# Mutating a nanobody against an MmpS family membrane protein

A lone glutamate sits in a loop at this binding site, beside strands bearing serines, threonine, valine and phenylalanine. The target is an MmpS family membrane protein from Micromonosporaceae, possibly one domain of it, and the binder is a nanobody.

Target: MKRVMATVLIGATVLLSGACGSGDGGKHGEITYEVSGESGATADVTRVLPPEEGGNSSVTFAAQKLPLSQNARISKGTFEVRATASKGAATCRIVVDGKEADKRTGAPGKEVTCKATVAES

Starting nanobody: QVQLVESGGGPVEAGGSLRLSCAASGRTFSIFLMAWFRQAPGKEREFLSVLSRSGSFSSIADSVKGRFTMSRDPAKITVYLQMNGLKPEDTAVYYCAAITPGGDTFIINEEGFDDWGQGTQVTVSS

Modelled complex:
């Protein structure tokens, strides 16, 4: 298993470069959800969807290999990720527009939650 | 009630590129997420990438990050997997899968996807 933690951001770059519509100069920032844990751990990872994806729902990524990185387009609202590792403790992290907005490490076997709020500004 | 058909697989030399397509038909308005998986001989099916219907939500597996990009055609219910820098270990059957809404929580693993394509073979020679 490779420890390529420094490459977690590659996915965000690929998303921005490949799929965007009109190439306006105001590139949209991203919200990045990261979950990590001890070597060989997996996690059930739950995200609450943003409003444009049906903001009353959640998505659970079961038994995901760690580390995990997921991206969403930045928008106003509250963003949340929850994780429970298969063994040991899970660490979650939310990065909003390149800046860490929350980072928490749970107790072994316990669900950890990270949240961020993006205001209109 | 969704049918998925993959295409674009085939032989390719190491270092090369392929673009896989997955066309959906049937009740396509009910599709929420589409994903790519692969299964190499003798291995478990491996998650590669997922994309939401609007394209604003995505995830990609570390094993292919920087080389593979998932995208969609805004005019069709079609998703793509652009595969660059292919290696012999990328040899596998590649599957497209879809989840339709059925509640407030969805599980993203092999068991959680409702509809699957037949798969397309990618063979990377050295």
């Amino acid at each position: 298993m490779k420890r390529v933690m420094a490459t977690v951001l590659i996915g965000a770059t690929v998303l921005l470069s490949g799929a965007c519509g009109s190439g306006d100069g105001g590139k949209h920032g991203e919200i990045t959800y990261e979950v990590s844990g001890e070597s060989g751990a997996t996690a059930d990872v739950t995200r609450v969807l943003p409003p444009e994806e049906g903001g009353n729902s959640s998505v659970t990524f079961a038994a995901q290999k760690l580390p995990l990185s997921q991206n969403a387009r930045i928008s106003k609202g509250t963003f949340e990720v929850r994780a429970t590792a298969s063994k040991g403790a899970a660490t979650c992290r939310i990065v909003v527009d390149g800046k860490e907005a929350d980072k928490r490490t749970g107790a072994p076997g316990k669900e950890v939650t990270c949240k961020a709020t993006v205001a209109e500004s | 009630q969704v049918q998925l058909v993959e295409s674009g697989g085939g032989p390719v030399e190491a270092g090369g590129s392929l673009r896989l397509s997955c066309a959906a038909s049937g009740r396509t308005f009910s599709i929420f997420l589409m994903a790519w998986f692969r299964q190499a001989p003798g291995k478990e099916r491996e998650f590669l990438s997922v994309l939401s219907r609007s394209g604003s939500f995505s995830s990609i597996a570390d094993s292919v990050k920087g080389r593979f990009t998932m995208s969609r055609d805004p005019a069709k219910i079609t998703v793509y997997l652009q595969m660059n820098g292919l290696k012999p270990e990328d040899t596998a059957v590649y599957y497209c899968a879809a989840i339709t809404p059925g509640g407030d929580t969805f599980i993203i693993n092999e068991e959680g996807f409702d509809d699957w394509g037949q798969g397309t073979q990618v063979t990377v020679s050295s």

All structures and effects here are computed, and none is confirmed by experiment. Numbering runs sequentially along each chain rather than by an antibody scheme. Each step mutates the reference, the best design so far, and is compared with it.

## Step 1: S to G at position 56

Q: Does this CDR2 mutation leave predicted affinity intact?

A: Predicted affinity actually increases. Binder S56 hydrogen-bonds to target E53 and pairs backbones with target R73. G56 gives up R73 and holds E53 through its backbone, while the pose shifts and binder S59 leaves target Q70. Glycine's flexibility may let the loop settle around the glutamate. This becomes the reference.

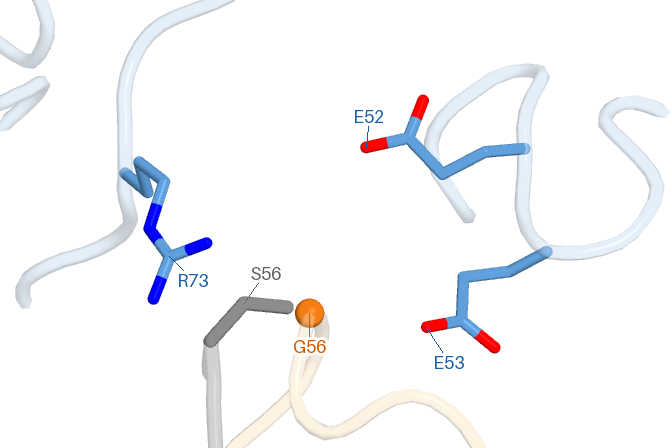
S to G at position 56 near target E53 and R73, with the old side chain gray, the new orange and target residues blue. Throughout, dashed lines are the polar contacts of just the one model drawn; a bond that most other predictions lack is treated as absent in the text.

## Step 2: S to G at position 52, F to Y at position 57

Q: Do these CDR2 mutations reduce predicted affinity?

A: Yes, they reduce it. G52 loses the serine's hydrogen bond to target E53. Y57 still lies against target R47, L49 and V59 and gains a backbone bond to E53, but loses target F61. Either loss could be responsible, and the reference stays.

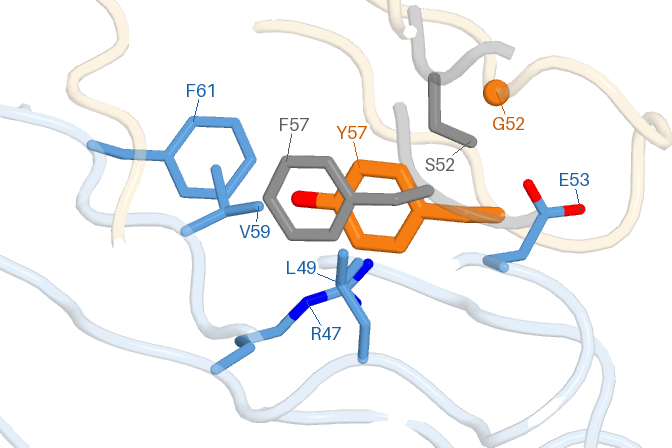
S to G at position 52 and F to Y at position 57, with target R47, E53 and F61.

## Step 3: F to N at position 57, I to L at position 108

Q: Is this pair predicted to favour binding or disfavour it?

A: It disfavours it, leaving no reliable pose. In the reference, binder F57 in CDR2 and I108 in CDR3 both cover target V59 and F61. Polar asparagine and differently branched leucine may each fit that greasy patch less well. Both are dropped.

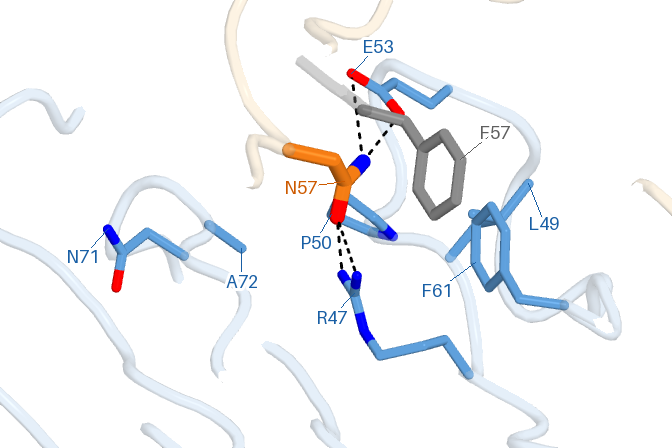
F to N at position 57, with target R47, L49 and F61.

## Step 4: S to Y at position 54, G to R at position 55

Q: Do these CDR2 mutations leave predicted affinity intact?

A: No, it drops, and the pose becomes uncertain. Binder S54 normally hydrogen-bonds to target E53, which G55 only grazes. Two bulky side chains may crowd this turn, even though arginine complements the glutamate's charge. Neither is kept.

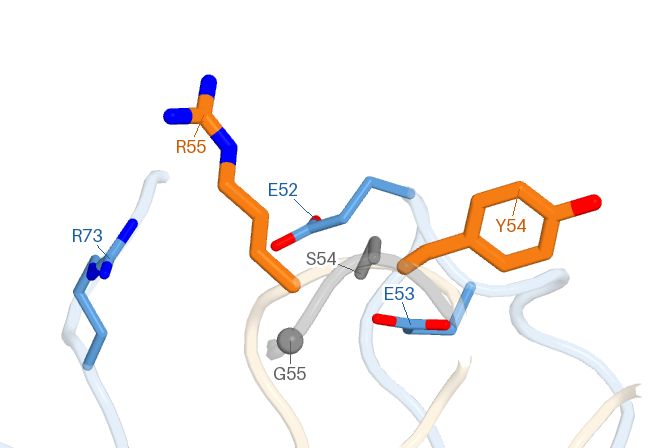
S to Y at position 54 and G to R at position 55, laid onto the reference pose near target E53.

## Step 5: G to R at position 103, D to S at position 104

Q: Do these CDR3 mutations reduce predicted affinity?

A: No, they raise it. Where G103 only brushes target S57, R103 makes a hydrogen bond to it involving the backbone. S104 keeps the aspartate's backbone pairing with target S58, and the pose shifts. The new bond may help, though this step cannot separate the mutations. Both enter the reference.

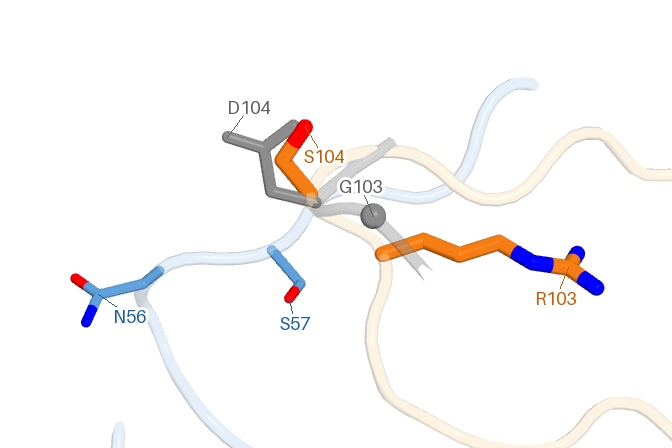
G to R at position 103 and D to S at position 104, with target N56 and S57.

## Step 6: F to Y at position 106

Q: Is this CDR3 mutation predicted to favour binding or disfavour it?

A: It strongly favours it. Both residues pair backbones with target S58 and T60, but tyrosine also rests against target L49 and V59. A better seated ring may explain the gain, although the added hydroxyl has no evident partner. Y106 joins the reference.

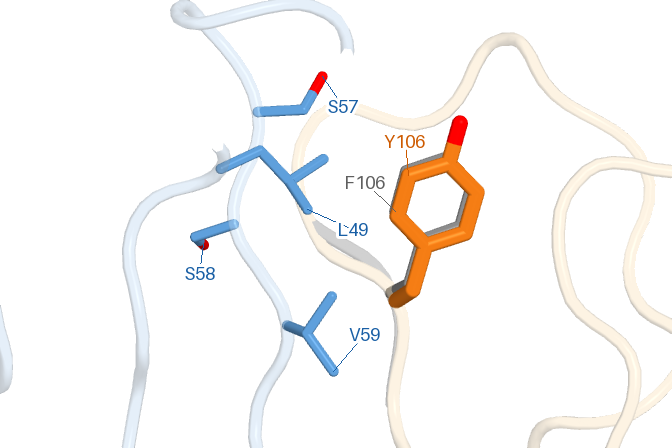
F to Y at position 106, with target L49, S58 and V59.

## Step 7: V to L at position 50, I to T at position 108

Q: Does this pair leave predicted affinity intact?

A: No, it drops sharply. L50 in CDR2 touches target F61 as valine does. T108 loses isoleucine's hold on target V59, T60 and F61 and merely skims A62. Binder T105 now pairs with target S58 and T60, suggesting that CDR3 slips along the strand, while binder F47 and S59 leave F61. The pair is discarded.

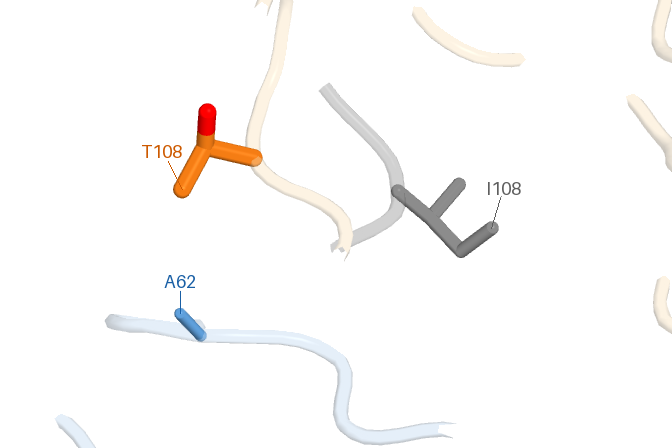
I to T at position 108 near target A62, with the old binder laid onto the new pose.

## Step 8: F to K at position 57, I to H at position 107

Q: Do these mutations reduce predicted affinity?

A: Yes, greatly, and no dependable pose emerges. Lysine replaces the ring that spans target R47, L49, V59 and F61, and may be repelled by R47. Histidine replaces a nonpolar CDR3 contact with target T60. Their effects cannot be separated, and the reference stands.

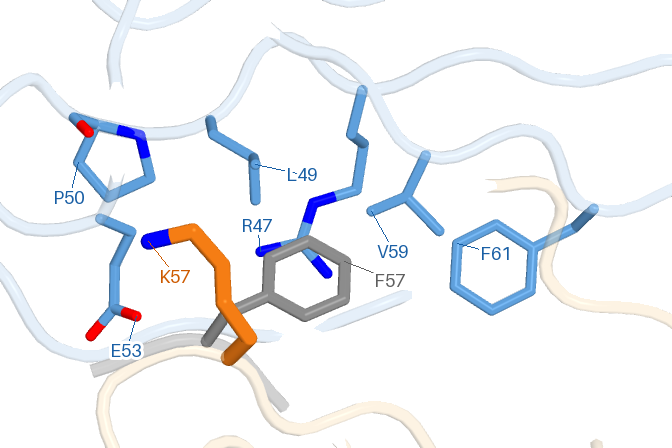
F to K at position 57, laid onto the reference pose near target R47, L49, V59 and F61.

## Step 9: S to D at position 52, T to M at position 105

Q: Is this pair predicted to favour binding or disfavour it?

A: It strongly disfavours it. D52 trades a hydrogen bond to target E53 for a like charge beside it, and binder S54 and G56 also lose E53. M105 in CDR3 lacks threonine's hydroxyl and its bond to target S58. Repulsion probably contributes, and neither mutation is retained.

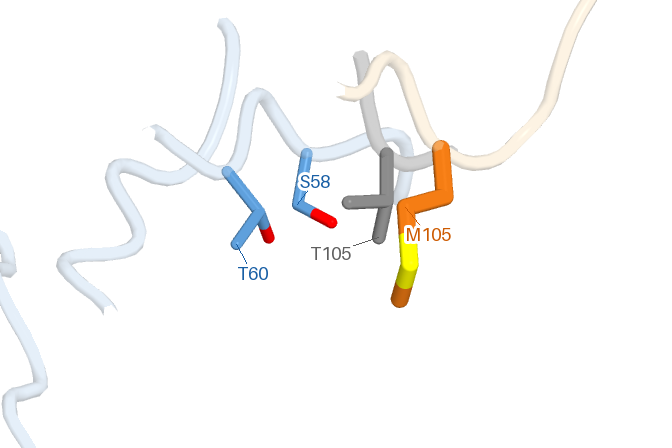
T to M at position 105 near target S58 and T60, with the old binder laid onto the new pose.

## Step 10: S to E at position 104, I to A at position 108

Q: Do these CDR3 mutations leave predicted affinity intact?

A: No, it drops. Both positions keep their backbone pairing, and A108 still touches target F61, but it no longer covers V59 or T60. Binder T105 and I107 lose their contacts too. Reduced nonpolar cover is a plausible cause, though E104 may share the blame. The reference stays.

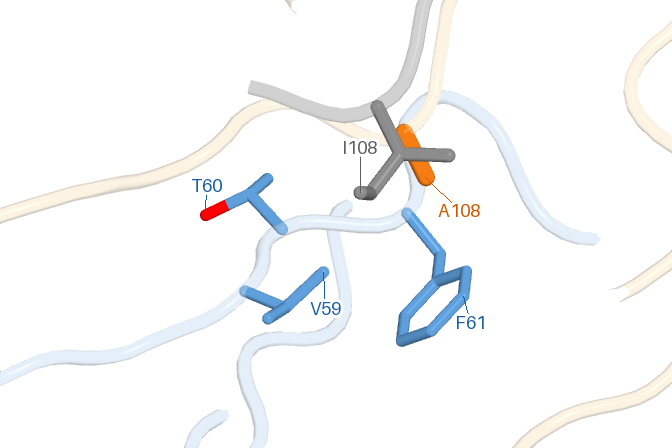
I to A at position 108 near target V59, T60 and F61, with the old binder laid onto the new pose.

## Step 11: I to L at position 107

Q: Does this CDR3 mutation reduce predicted affinity?

A: No, it leaves it about as is. Leucine leans on target T60 just as isoleucine does, so this contact seems tolerant of side chain shape. The reference keeps I107.

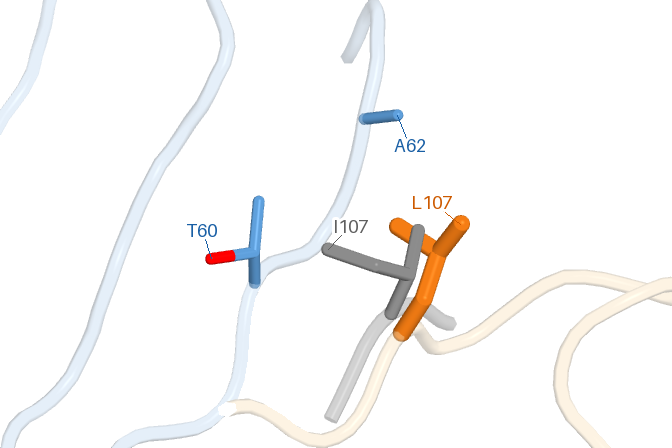
I to L at position 107, with target T60 and A62.

## Step 12: S to G at position 58, P to R at position 101

Q: Is this pair predicted to favour binding or disfavour it?

A: It favours it. Binder G58 in CDR2 preserves the serine's backbone hydrogen bond to target R47, and neither residue at position 101 in CDR3 touches the target consistently. The contacts do not explain the gain. Both mutations enter the reference.

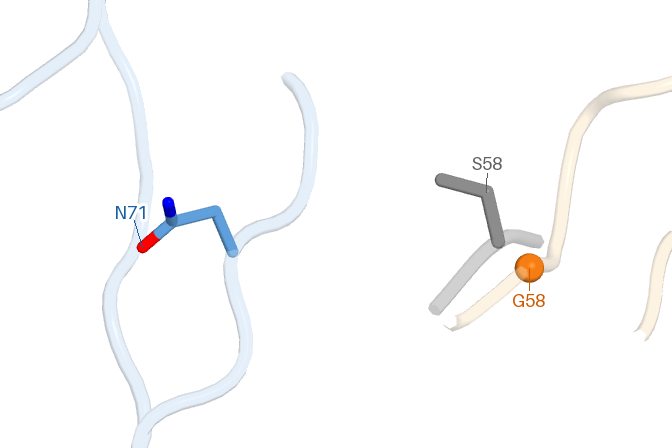
S to G at position 58, with target N71.

## Step 13: S to D at position 104

Q: Does restoring this aspartate leave predicted affinity intact?

A: Yes, it is essentially intact. The pose shifts, but backbone pairing with target S58 persists. This suggests that R103 supplies the gain in step 5, although the background has since changed. S104 stays.

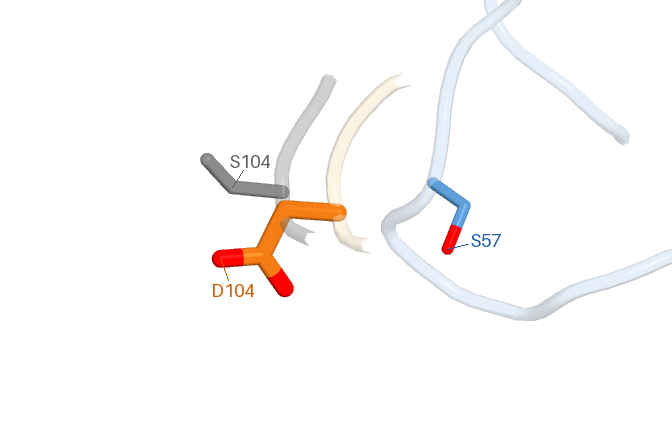
S to D at position 104, with target S57.

## Step 14: Y to D at position 106

Q: Does this mutation reduce predicted affinity?

A: Yes, severely. D106 keeps the backbone bonds to target S58 and T60 but loses the ring's contact with V59. The pose shifts and binder R103 releases target S57. A small charged group seems a poor cover for valine, and Y106 stays.

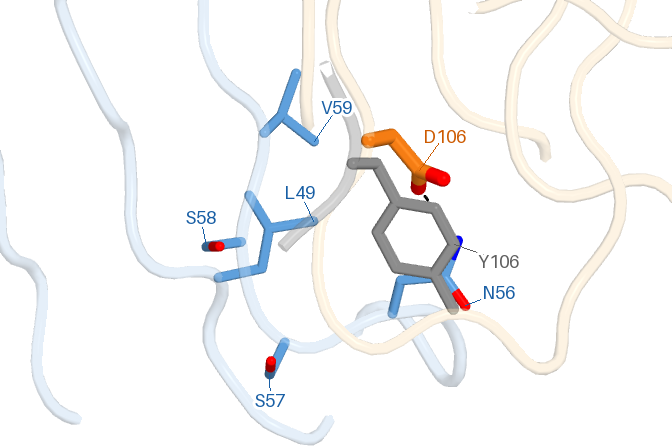
Y to D at position 106, with target L49, S57, S58 and V59.

## Step 15: S to N at position 52, R to N at position 103

Q: Is this pair predicted to favour binding or disfavour it?

A: It strongly disfavours it. N52 still hydrogen-bonds to target E53, but binder G56 and F57 lose that residue, perhaps displaced by the larger amide. N103 loses arginine's bond to target S57. Either could matter, and both are dropped.

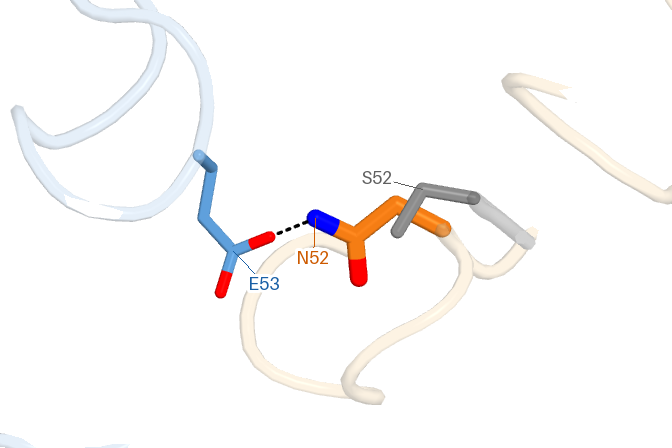
S to N at position 52, with target E53.

## Step 16: R to E at position 103, Y to F at position 106

Q: Do these mutations leave predicted affinity intact?

A: No, it falls steeply. The pose shifts, and E103 loses the bond to target S57 without finding another partner. F106 retains tyrosine's contacts, including target V59, but reverses the favourable mutation of step 6. Both may contribute, and the reference is unchanged.

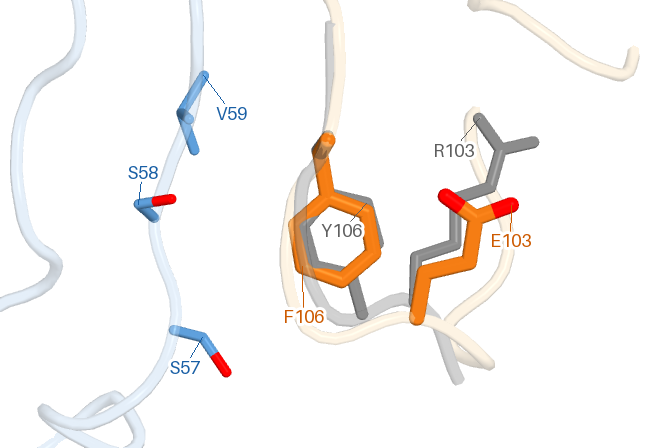
R to E at position 103 and Y to F at position 106 near target S57, S58 and V59, with the old binder laid onto the new pose.

## Step 17: S to A at position 104

Q: Does this mutation reduce predicted affinity?

A: No, it stays much the same. Despite a shifted pose, alanine pairs with target S58 as serine and aspartate do, so this position appears to work through its backbone. S104 remains.

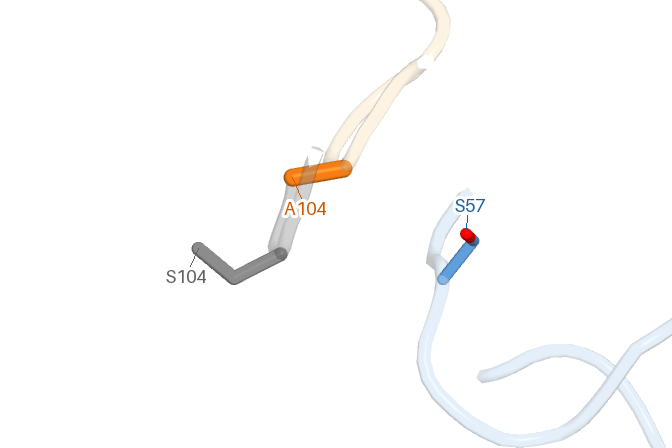
S to A at position 104, with target S57.

## Step 18: F to R at position 57

Q: Is this mutation predicted to favour binding or disfavour it?

A: It strongly disfavours it, and no trustworthy pose remains. Binder F57 lies against target R47, L49, E53, V59 and F61. Arginine probably suits this largely nonpolar surface poorly and brings a like charge toward R47. F57 is kept.

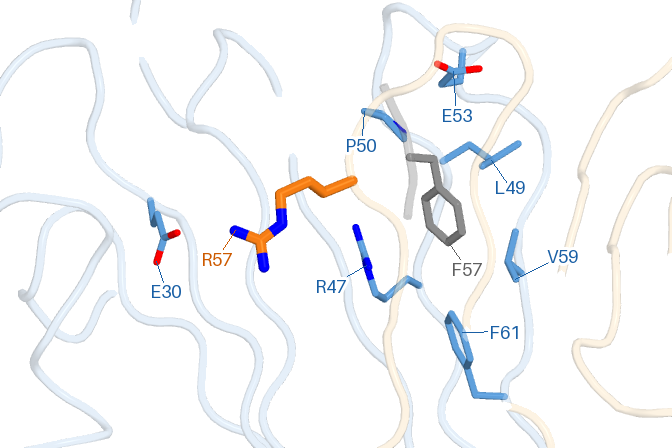
F to R at position 57, laid onto the reference pose near target R47, L49, E53, V59 and F61.

## What this target wants

The best design is the reference from step 12, carrying G56, G58, R101, R103, S104 and Y106. Its modelled interface is confident, and it is predicted to bind far better than the start.

Final nanobody: QVQLVESGGGPVEAGGSLRLSCAASGRTFSIFLMAWFRQAPGKEREFLSVLSRSGGFGSIADSVKGRFTMSRDPAKITVYLQMNGLKPEDTAVYYCAAITRGRSTYIINEEGFDDWGQGTQVTVSS

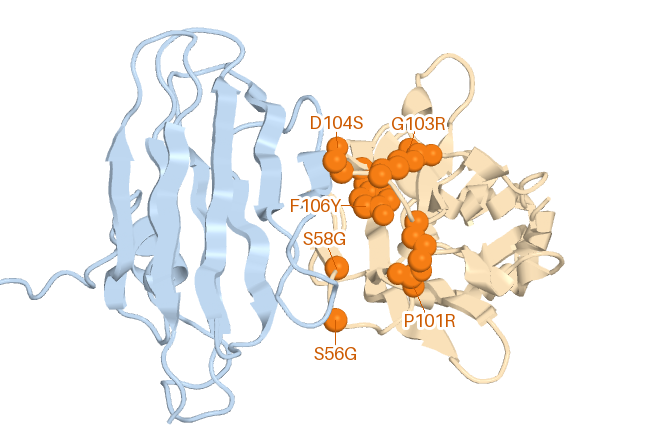
The final complex, with the target pale blue, the binder pale orange and side chains that differ from the start as orange spheres.

The predictions favour small CDR2 residues around target E53: serines at binder positions 52 and 54 to donate hydrogen bonds, and glycine at 56. Over target L49, V59 and F61, they favour the ring of binder F57, with the nonpolar bulk of I108 alongside.

Along target S57 to T60, they favour CDR3 backbone pairing supported by R103, the hydroxyl of T105 and especially tyrosine at 106. Position 104 accepts serine, alanine or aspartate, and 107 accepts isoleucine or leucine.

They argue most clearly against arginine at 57 and aspartate at 106. Paired mutations also caution against acid or bulk beside target E53, a smaller residue at 108, and replacing R103.